Substitutions in an antibody against an Actinocorallia carrier domain

An arginine on one of the target's helices marks this site, with acidic and hydrophobic residues nearby. The target is a carrier domain-containing protein from Actinocorallia, possibly just one domain of it, and the binder is an antibody Fv. All structures and binding outcomes here come from computation, not experiment.

Target sequence: MSSSESRSAARALIENSVDLAAVVDRLSDDDDLAFGGVDSGEIVRVGLRCEDVLGRPLTGDELAGLTSVRAVADLLEGAR

Starting antibody: VH: EVQLVQSGPELKKPGASVKVSCKASGYDFTRSEINWVRQAPGQGLEWMGWIFVFIDKTTYADDFKGRFVFSLDTSVSTAYLQISSLKAEDTAVYYCEREHHRGNWGQGTLVTVSS VL: DIQVTQSPSSLSASVGDRVTITCITSTDVFNLVNWYQQKPGKVPKLLISGANTLRPGVPSRFSGSGSGTDFTLTISSLQPEDVATYYCLQSFRKPYTFGQGTKVEIK

This is the structural model for those sequences.
């Protein structure tokens, strides 16, 4: 997955996981998800969707690292 | 504005097949998921499985592996549930639902299997 | 599989009563529990997502609480239109599992 593809996928997974998808439109790639209005349960859901894409469970460090669109994109890109 | 519209009721004999459709509108179907939920007459809700449309990945609950097949036609934003070798026990209302946290449900499709 | 035990299975209460319905999960599901209302012959309606987030258009007499394994739906003042069956759902690990339902009736 190219870095452009991984960024698009990251935004899609976050949009899928949050109550208000419009929140993602207001986020830059480096904005902290929690400060941007993504709650802790929504972040867990992002992690679960990452597991679905990767076909494996995340480590605790990987889950804790899901703090921005870029972090999610890097996870998806690194696993390919 | 988000709608999930399911196909109409079906009356089938044991051994037949049925295909239930769920047409989505008002959102980007290709970046979403569809859950299928069964409710037998007088019974509770039962999660059958889901399809993550974004990556075309399907997961079935154990009781629904085999005769139950989820599929998509993204050109018309439609999800399908096909049930083969119908049994009387398959008589139920079948719902499609978007992501559980969004709360968009299809109206349900009654499938009746009777000899 | 994560088991979800909902209680009570049914209850009967008077208009204005406080009603409490509980769900207990067999393992930690964080806050990934939803509550649904299903009126007879109708499609389920999402009331609460993420254990405690009230959905738009749902009356404020409904509230949700809990995290981990113990979850509660509360109706602060039961109304005649609240006659329904209520379900919880855990959506943490597949297969997702509904509670068996709680039928709420008016005395």
């Amino acid at each position: 997955m190219s870095s452009s593809e991984s960024r698009s996928a990251a935004r899609a997974l976050i949009e899928n996981s949050v109550d208000l998808a419009a929140v993602v439109d207001r986020l830059s790639d480096d904005d902290d998800l929690a400060f941007g209005g993504v709650d802790s349960g929504e972040i867990v859901r992002v992690g679960l969707r990452c597991e679905d894409v990767l076909g494996r469970p995340l480590t605790g460090d990987e889950l804790a690292g899901l703090t921005s669109v870029r972090a999610v994109a890097d996870l998806l890109e690194g696993a390919r | 504005e988000v709608q999930l519209v399911q196909s109409g009721p079906e009356l089938k004999k044991p051994g037949a097949s049925v295909k239930v459709s769920c047409k989505a509108s008002g959102y980007d179907f290709t970046r979403s998921e569809i859950n299928w939920v069964r409710q037998a007459p007088g019974q509770g809700l039962e999660w059958m499985g889901w399809i993550f449309v974004f990556i075309d990945k399907t997961t079935y609950a154990d009781d629904f592996k085999g005769r139950f097949v989820f599929s998509l036609d993204t050109s018309v934003s439609t999800a399908y549930l096909q049930i083969s070798s119908l049994k009387a026990e398959d008589t139920a209302v079948y719902y499609c639902e978007r992501e559980h946290h969004r709360g968009n449900w299809g109206q349900g499709t009654l499938v009746t299997v009777s000899s | 599989d994560i088991q979800v035990t909902q209680s009570p299975s049914s209850l009967s209460a008077s208009v204005g009563d406080r009603v409490t319905i509980t769900c207990i999960t067999s393992t930690d599901v964080f806050n990934l529990v939803n509550w649904y209302q299903q009126k007879p012959g109708k499609v389920p309606k999402l009331l609460i997502s993420g254990a405690n987030t009230l959905r738009p258009g749902v009356p404020s007499r409904f509230s949700g609480s809990g995290s981990g394994t113990d979850f509660t739906l509360t109706i602060s003042s039961l109304q005649p239109e609240d006659v329904a069956t209520y379900y919880c759902l855990q959506s943490f690990r597949k297969p997702y599992t509904f509670g068996q339902g709680t039928k709420v009736e008016i005395k």

Numbering runs sequentially along each chain. Antibody positions are labelled heavy-chain or light-chain, and other numbered residues are the target's. Each design is compared with the parent, the best design so far.

Design 1. What follows from changing heavy-chain arginine 31 to proline and light-chain phenylalanine 92 to glutamine? Result: Predicted affinity decreases sharply. In the parent, the CDR-H1 arginine forms a salt bridge with Glu15 and the CDR-L3 phenylalanine rests against Leu48. Losing both charge and hydrophobic surface may be responsible, but the variant's pose is too uncertain to tell.

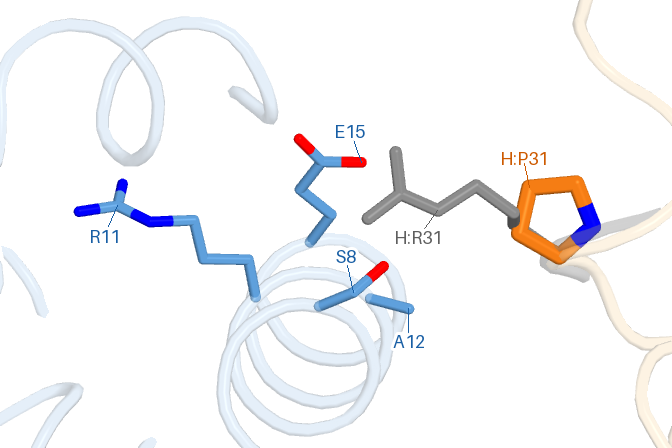
Heavy-chain arginine 31 (gray) to proline (orange), overlaid on the parent's pose, with target Ala12 and Glu15 in blue. Dashes in these pictures mark polar contacts in a single prediction; the text counts only contacts that most of the models share.

Design 2. How do heavy-chain isoleucine 55 to leucine and histidine 101 to proline fare? Result: The pair far outperforms in silico and becomes the parent. The CDR-H2 leucine keeps Val53 and adds Met1 and Ala9, plausibly filling a hydrophobic patch better. The CDR-H3 proline gives up a hydrogen bond to the Asn16 backbone, while heavy-chain Glu33 gains one to that residue. Neither substitution can be credited alone.

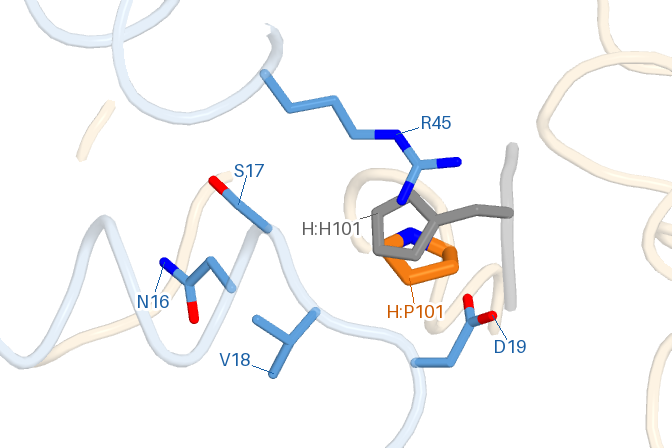
Heavy-chain histidine 101 to proline, near Asn16, Ser17 and Arg45.

Design 3. What about heavy-chain histidine 100 to valine with light-chain threonine 53 to asparagine? Result: The change is computed to be unfavorable. Valine preserves the backbone hydrogen bond to Arg49, and asparagine loses only a faint touch on Asp19, so the contacts explain little.

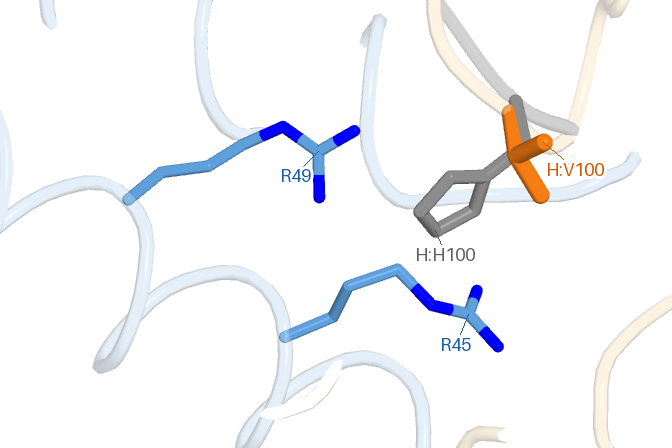
Heavy-chain histidine 100 to valine, near Arg45 and Arg49.

Design 4. How do heavy-chain glutamate 33 to aspartate and arginine 102 to threonine compare? Result: The design scores far below the parent. Aspartate retains the Arg49 salt bridge, but the pose shifts. Threonine loses the CDR-H3 arginine's hydrogen bonds to the backbone of Glu15, Val18 and Asp19, perhaps because it is too short.

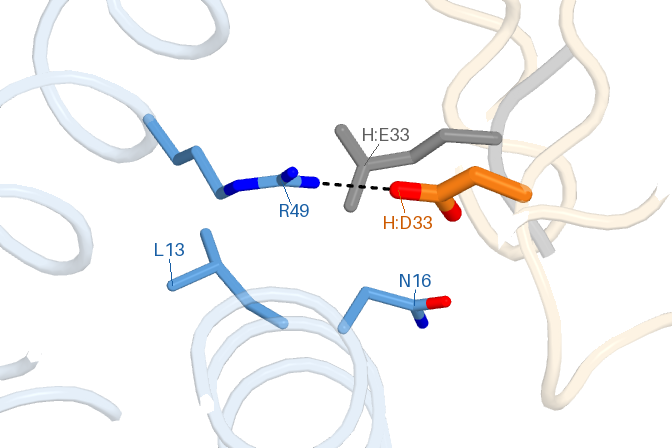
Heavy-chain glutamate 33 to aspartate, near Asn16 and Arg49.

Design 5. What happens with heavy-chain arginine 31 to lysine and arginine 102 to tyrosine? Result: Predicted affinity decreases. Lysine still pairs with Glu15 but misses Arg11. Tyrosine lies against Asn16 without replacing the backbone hydrogen bonds, again suggesting that they matter in this parent. Light-chain Arg55 also loses its Asp19 salt bridge.

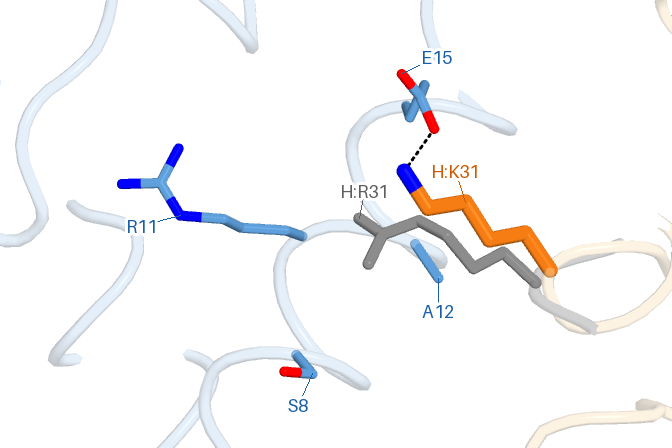
Heavy-chain arginine 31 to lysine, near Arg11, Ala12 and Glu15.

Design 6. What is the effect of heavy-chain glutamate 33 to serine and leucine 55 to tyrosine? Result: The pair underperforms badly in silico. Serine, short and neutral, loses the Arg49 salt bridge, and light-chain Lys94 now lies near that like charge. Tyrosine keeps Ala9 and Val53 but loses Met1. Either change could be costly.

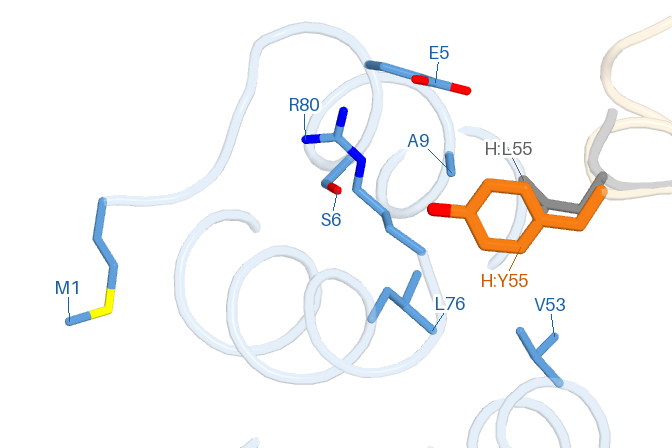
Heavy-chain leucine 55 to tyrosine, near Met1, Ala9 and Val53.

Design 7. Where do heavy-chain arginine 31 to glutamine and light-chain phenylalanine 92 to isoleucine lead? Result: The design scores below the parent. Uncharged glutamine cannot form the Glu15 salt bridge, and isoleucine only grazes Leu48. Both losses may contribute.

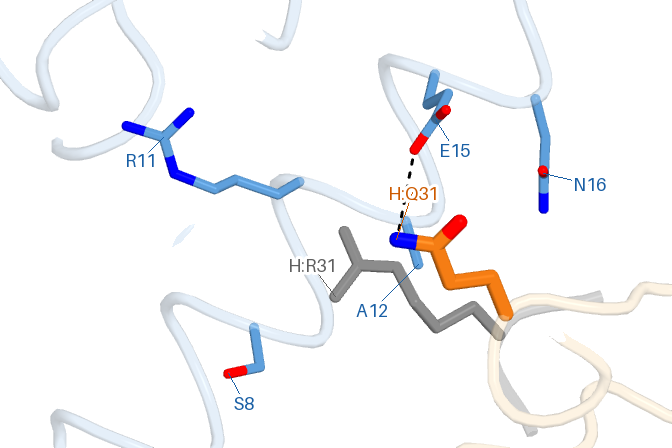
Heavy-chain arginine 31 to glutamine, near Ala12, Glu15 and Asn16.

Design 8. How do light-chain leucine 32 to isoleucine and lysine 94 to serine perform? Result: Predicted affinity increases, and both are carried forward. In a shifted pose, the CDR-L1 isoleucine settles against Arg45, which leucine only brushed. The CDR-L3 serine replaces a salt bridge to Asp52 with a hydrogen bond, and removing a positive charge near Arg49 may help. Heavy-chain Glu99 gains a salt bridge to Arg45.

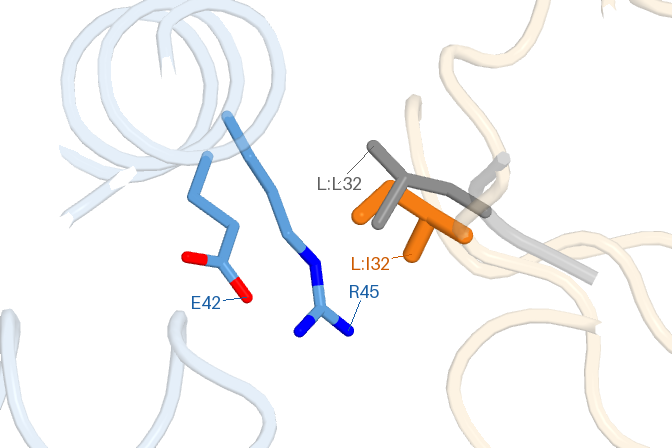
Light-chain leucine 32 to isoleucine, near Glu42 and Arg45, with the earlier antibody overlaid on the new pose.

Design 9. What comes of heavy-chain leucine 55 to isoleucine with light-chain isoleucine 32 to leucine? Result: This double reversion is computed to be strongly unfavorable. The heavy-chain isoleucine trades Met1 and Ala9 for Val53. The light-chain leucine still meets Arg45, but light-chain Ser94 loses its bond to Asp52. Since these residues are isomers, shape appears to matter beyond hydrophobicity.

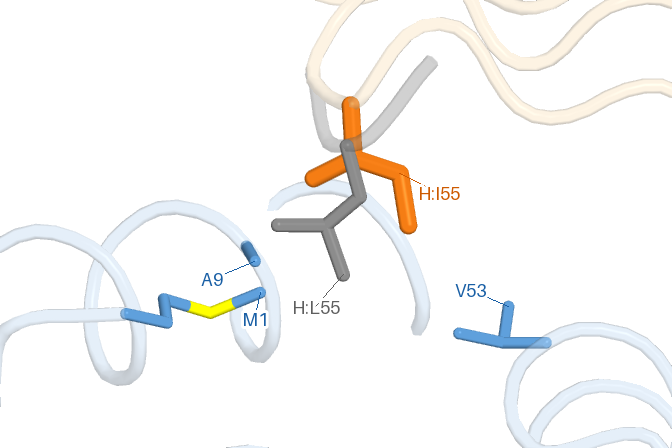
Heavy-chain leucine 55 to isoleucine, near Met1, Ala9 and Val53.

Design 10. And heavy-chain phenylalanine 52 to isoleucine with light-chain isoleucine 32 to leucine? Result: Predicted affinity decreases steeply. The CDR-H2 ring spans Ala9, Ala12, Leu13 and Val53, whereas its smaller replacement just skims Val53. That lost packing is a plausible cause, although the light-chain leucine, still against Arg45, may share responsibility.

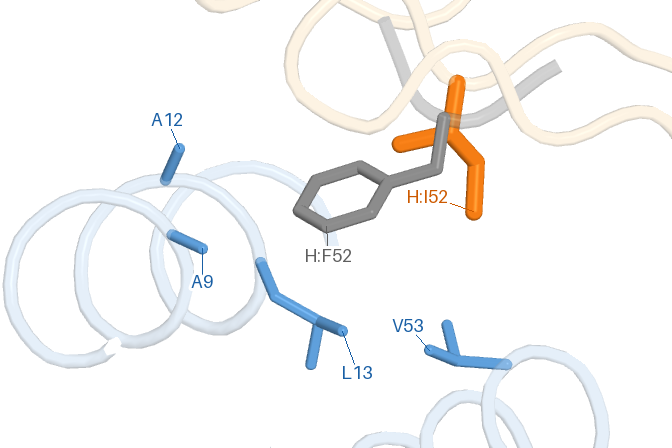
Heavy-chain phenylalanine 52 to isoleucine, near Ala9, Ala12, Leu13 and Val53.

Design 11. What do heavy-chain leucine 55 to phenylalanine and light-chain serine 94 to asparagine do? Result: The design scores far below the parent. Asparagine keeps the Asp52 hydrogen bond. Phenylalanine reaches Val53 and Leu76 but loses Met1, as tyrosine and isoleucine did, hinting that leucine fits this spot best.

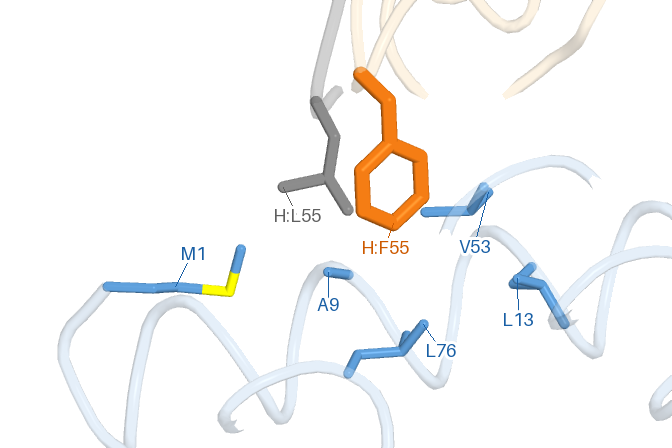
Heavy-chain leucine 55 to phenylalanine, near Met1, Val53 and Leu76.

Design 12. How do heavy-chain glutamate 99 to glycine and light-chain phenylalanine 92 to leucine fare? Result: The pair outperforms in silico and becomes the parent. Glycine surrenders CDR-H3 salt bridges to Arg45 and Arg49, while leucine maintains packing on Val44, Arg45 and Leu48. Heavy-chain Trp50 gains a hydrogen bond to Asp52 and contact with Val53, and heavy-chain Thr59 meets Asp52. A closer fit there may outweigh the lost charge pairs.

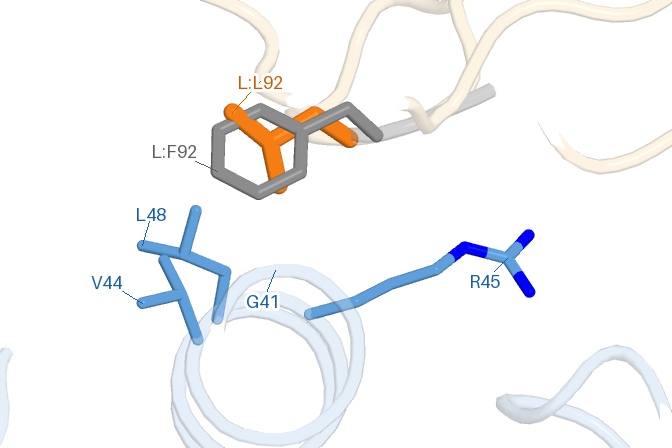
Light-chain phenylalanine 92 to leucine, near Val44, Arg45 and Leu48.

Design 13. What about light-chain phenylalanine 30 to tyrosine and tyrosine 96 to glycine? Result: Predicted affinity is essentially unchanged, so the parent stays. The new ring covers Gly41 and Val44 as before. Glycine loses a hydrogen bond to Arg49 that may be dispensable.

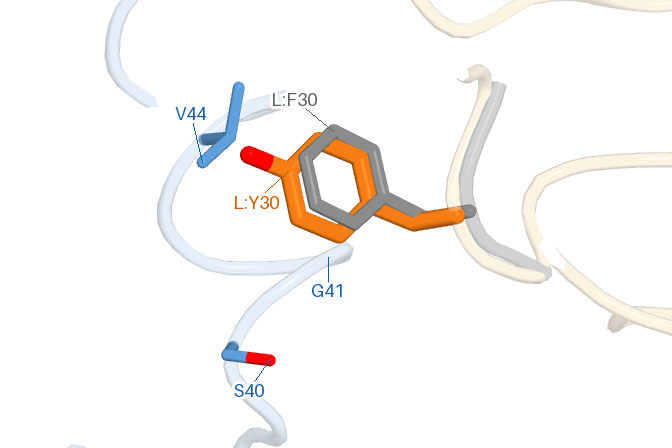
Light-chain phenylalanine 30 to tyrosine, near Gly41 and Val44.

Design 14. What follows from heavy-chain serine 32 to histidine and arginine 102 to asparagine? Result: The design scores about level with the parent and is not kept. Histidine, like serine, hardly meets Asn16. In this parent the arginine merely brushes Glu15 and Ala21, without its earlier backbone bonds, which may explain why it can now be replaced.

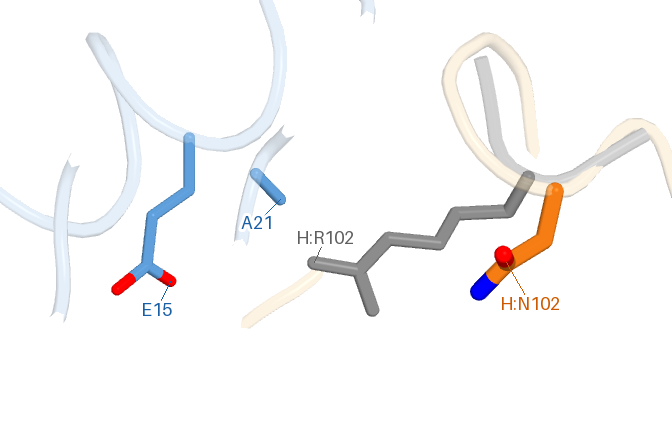
Heavy-chain arginine 102 to asparagine, near Glu15 and Ala21.

Design 15. How do light-chain threonine 53 to lysine and serine 91 to glutamate compare? Result: The change is computed to be neutral and is set aside. Glutamate adds a salt bridge to Arg45, but lysine only rests against Asp19, where threonine made a hydrogen bond. Light-chain Asn31 also loses its bond to Asp39, so gains and losses may cancel.

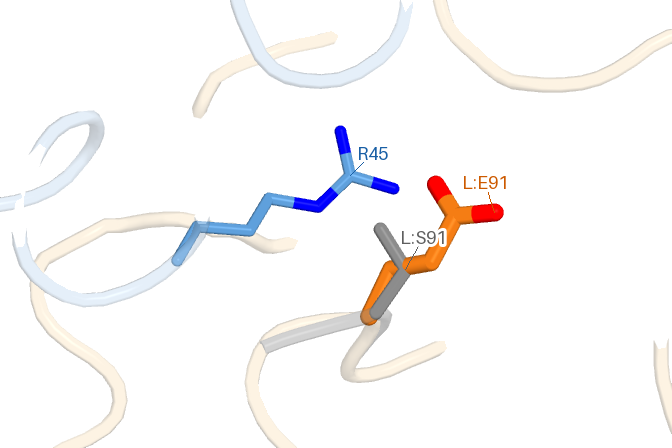
Light-chain serine 91 to glutamate, beside Arg45.

Design 16. What happens with light-chain threonine 53 to isoleucine and arginine 55 to tyrosine? Result: The pair roughly matches the parent in silico and does not replace it. Isoleucine exchanges the Asp19 hydrogen bond for packing, and tyrosine loses only a marginal touch there. This CDR-L2 contact seems tolerant in this parent.

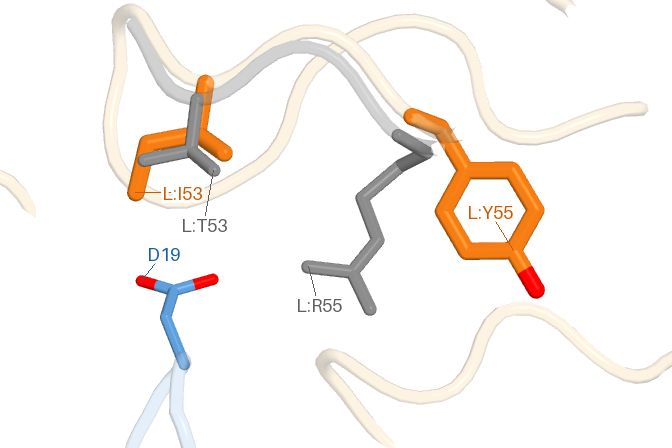
Light-chain threonine 53 to isoleucine and arginine 55 to tyrosine, near Asp19.

Design 17. What is the effect of heavy-chain glutamate 33 to aspartate and light-chain tyrosine 96 to glutamate? Result: Predicted affinity barely moves, and the parent stays. Aspartate keeps the Arg49 salt bridge, and the new glutamate pairs with Arg45 and Arg49. Heavy-chain Arg102 comes near both arginines, however, and repulsion may offset the gain.

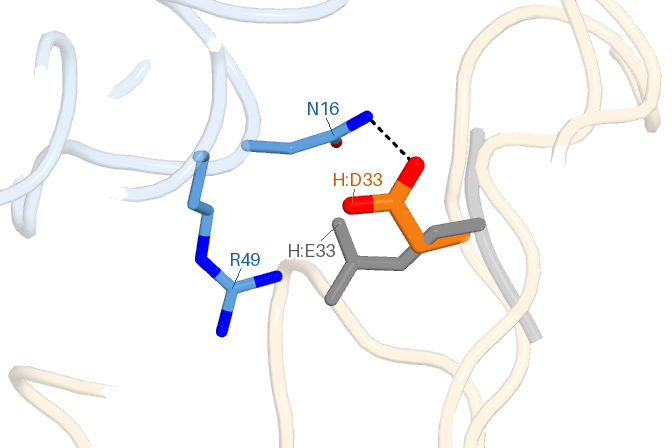
Heavy-chain glutamate 33 to aspartate, near Asn16 and Arg49.

Design 12 is the best overall, scoring far above the start with a confidently predicted interface. It carries heavy-chain Leu55, Gly99 and Pro101, and light-chain Ile32, Leu92 and Ser94.

Final antibody: VH: EVQLVQSGPELKKPGASVKVSCKASGYDFTRSEINWVRQAPGQGLEWMGWIFVFLDKTTYADDFKGRFVFSLDTSVSTAYLQISSLKAEDTAVYYCERGHPRGNWGQGTLVTVSS VL: DIQVTQSPSSLSASVGDRVTITCITSTDVFNIVNWYQQKPGKVPKLLISGANTLRPGVPSRFSGSGSGTDFTLTISSLQPEDVATYYCLQSLRSPYTFGQGTKVEIK

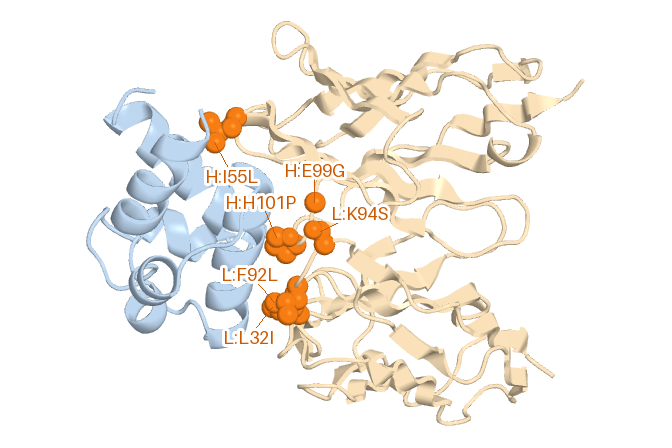
The final complex, with the target pale blue, the antibody pale orange and the changed side chains as orange spheres.

What does this target want? Substitutions came in pairs, so preferences at single positions are inferences. The predictions favor hydrophobic CDR-H2 side chains over Met1, Ala9, Ala12, Leu13 and Val53, especially heavy-chain Phe52 and Leu55, with heavy-chain Trp50 against Arg49 and Asp52. They favor arginine at heavy-chain 31 for Glu15 and an acid at heavy-chain 33 for Arg49. Light-chain Ile32 and Leu92 suit the surface around Val44, Arg45 and Leu48, while small, polar light-chain Ser94 suits Asp52.

The predictions argue against shrinking heavy-chain Phe52, placing isoleucine or an aromatic ring at heavy-chain 55, or neutralizing heavy-chain 31 or 33. Adding further acids opposite Arg45 and Arg49 brings no computed net gain.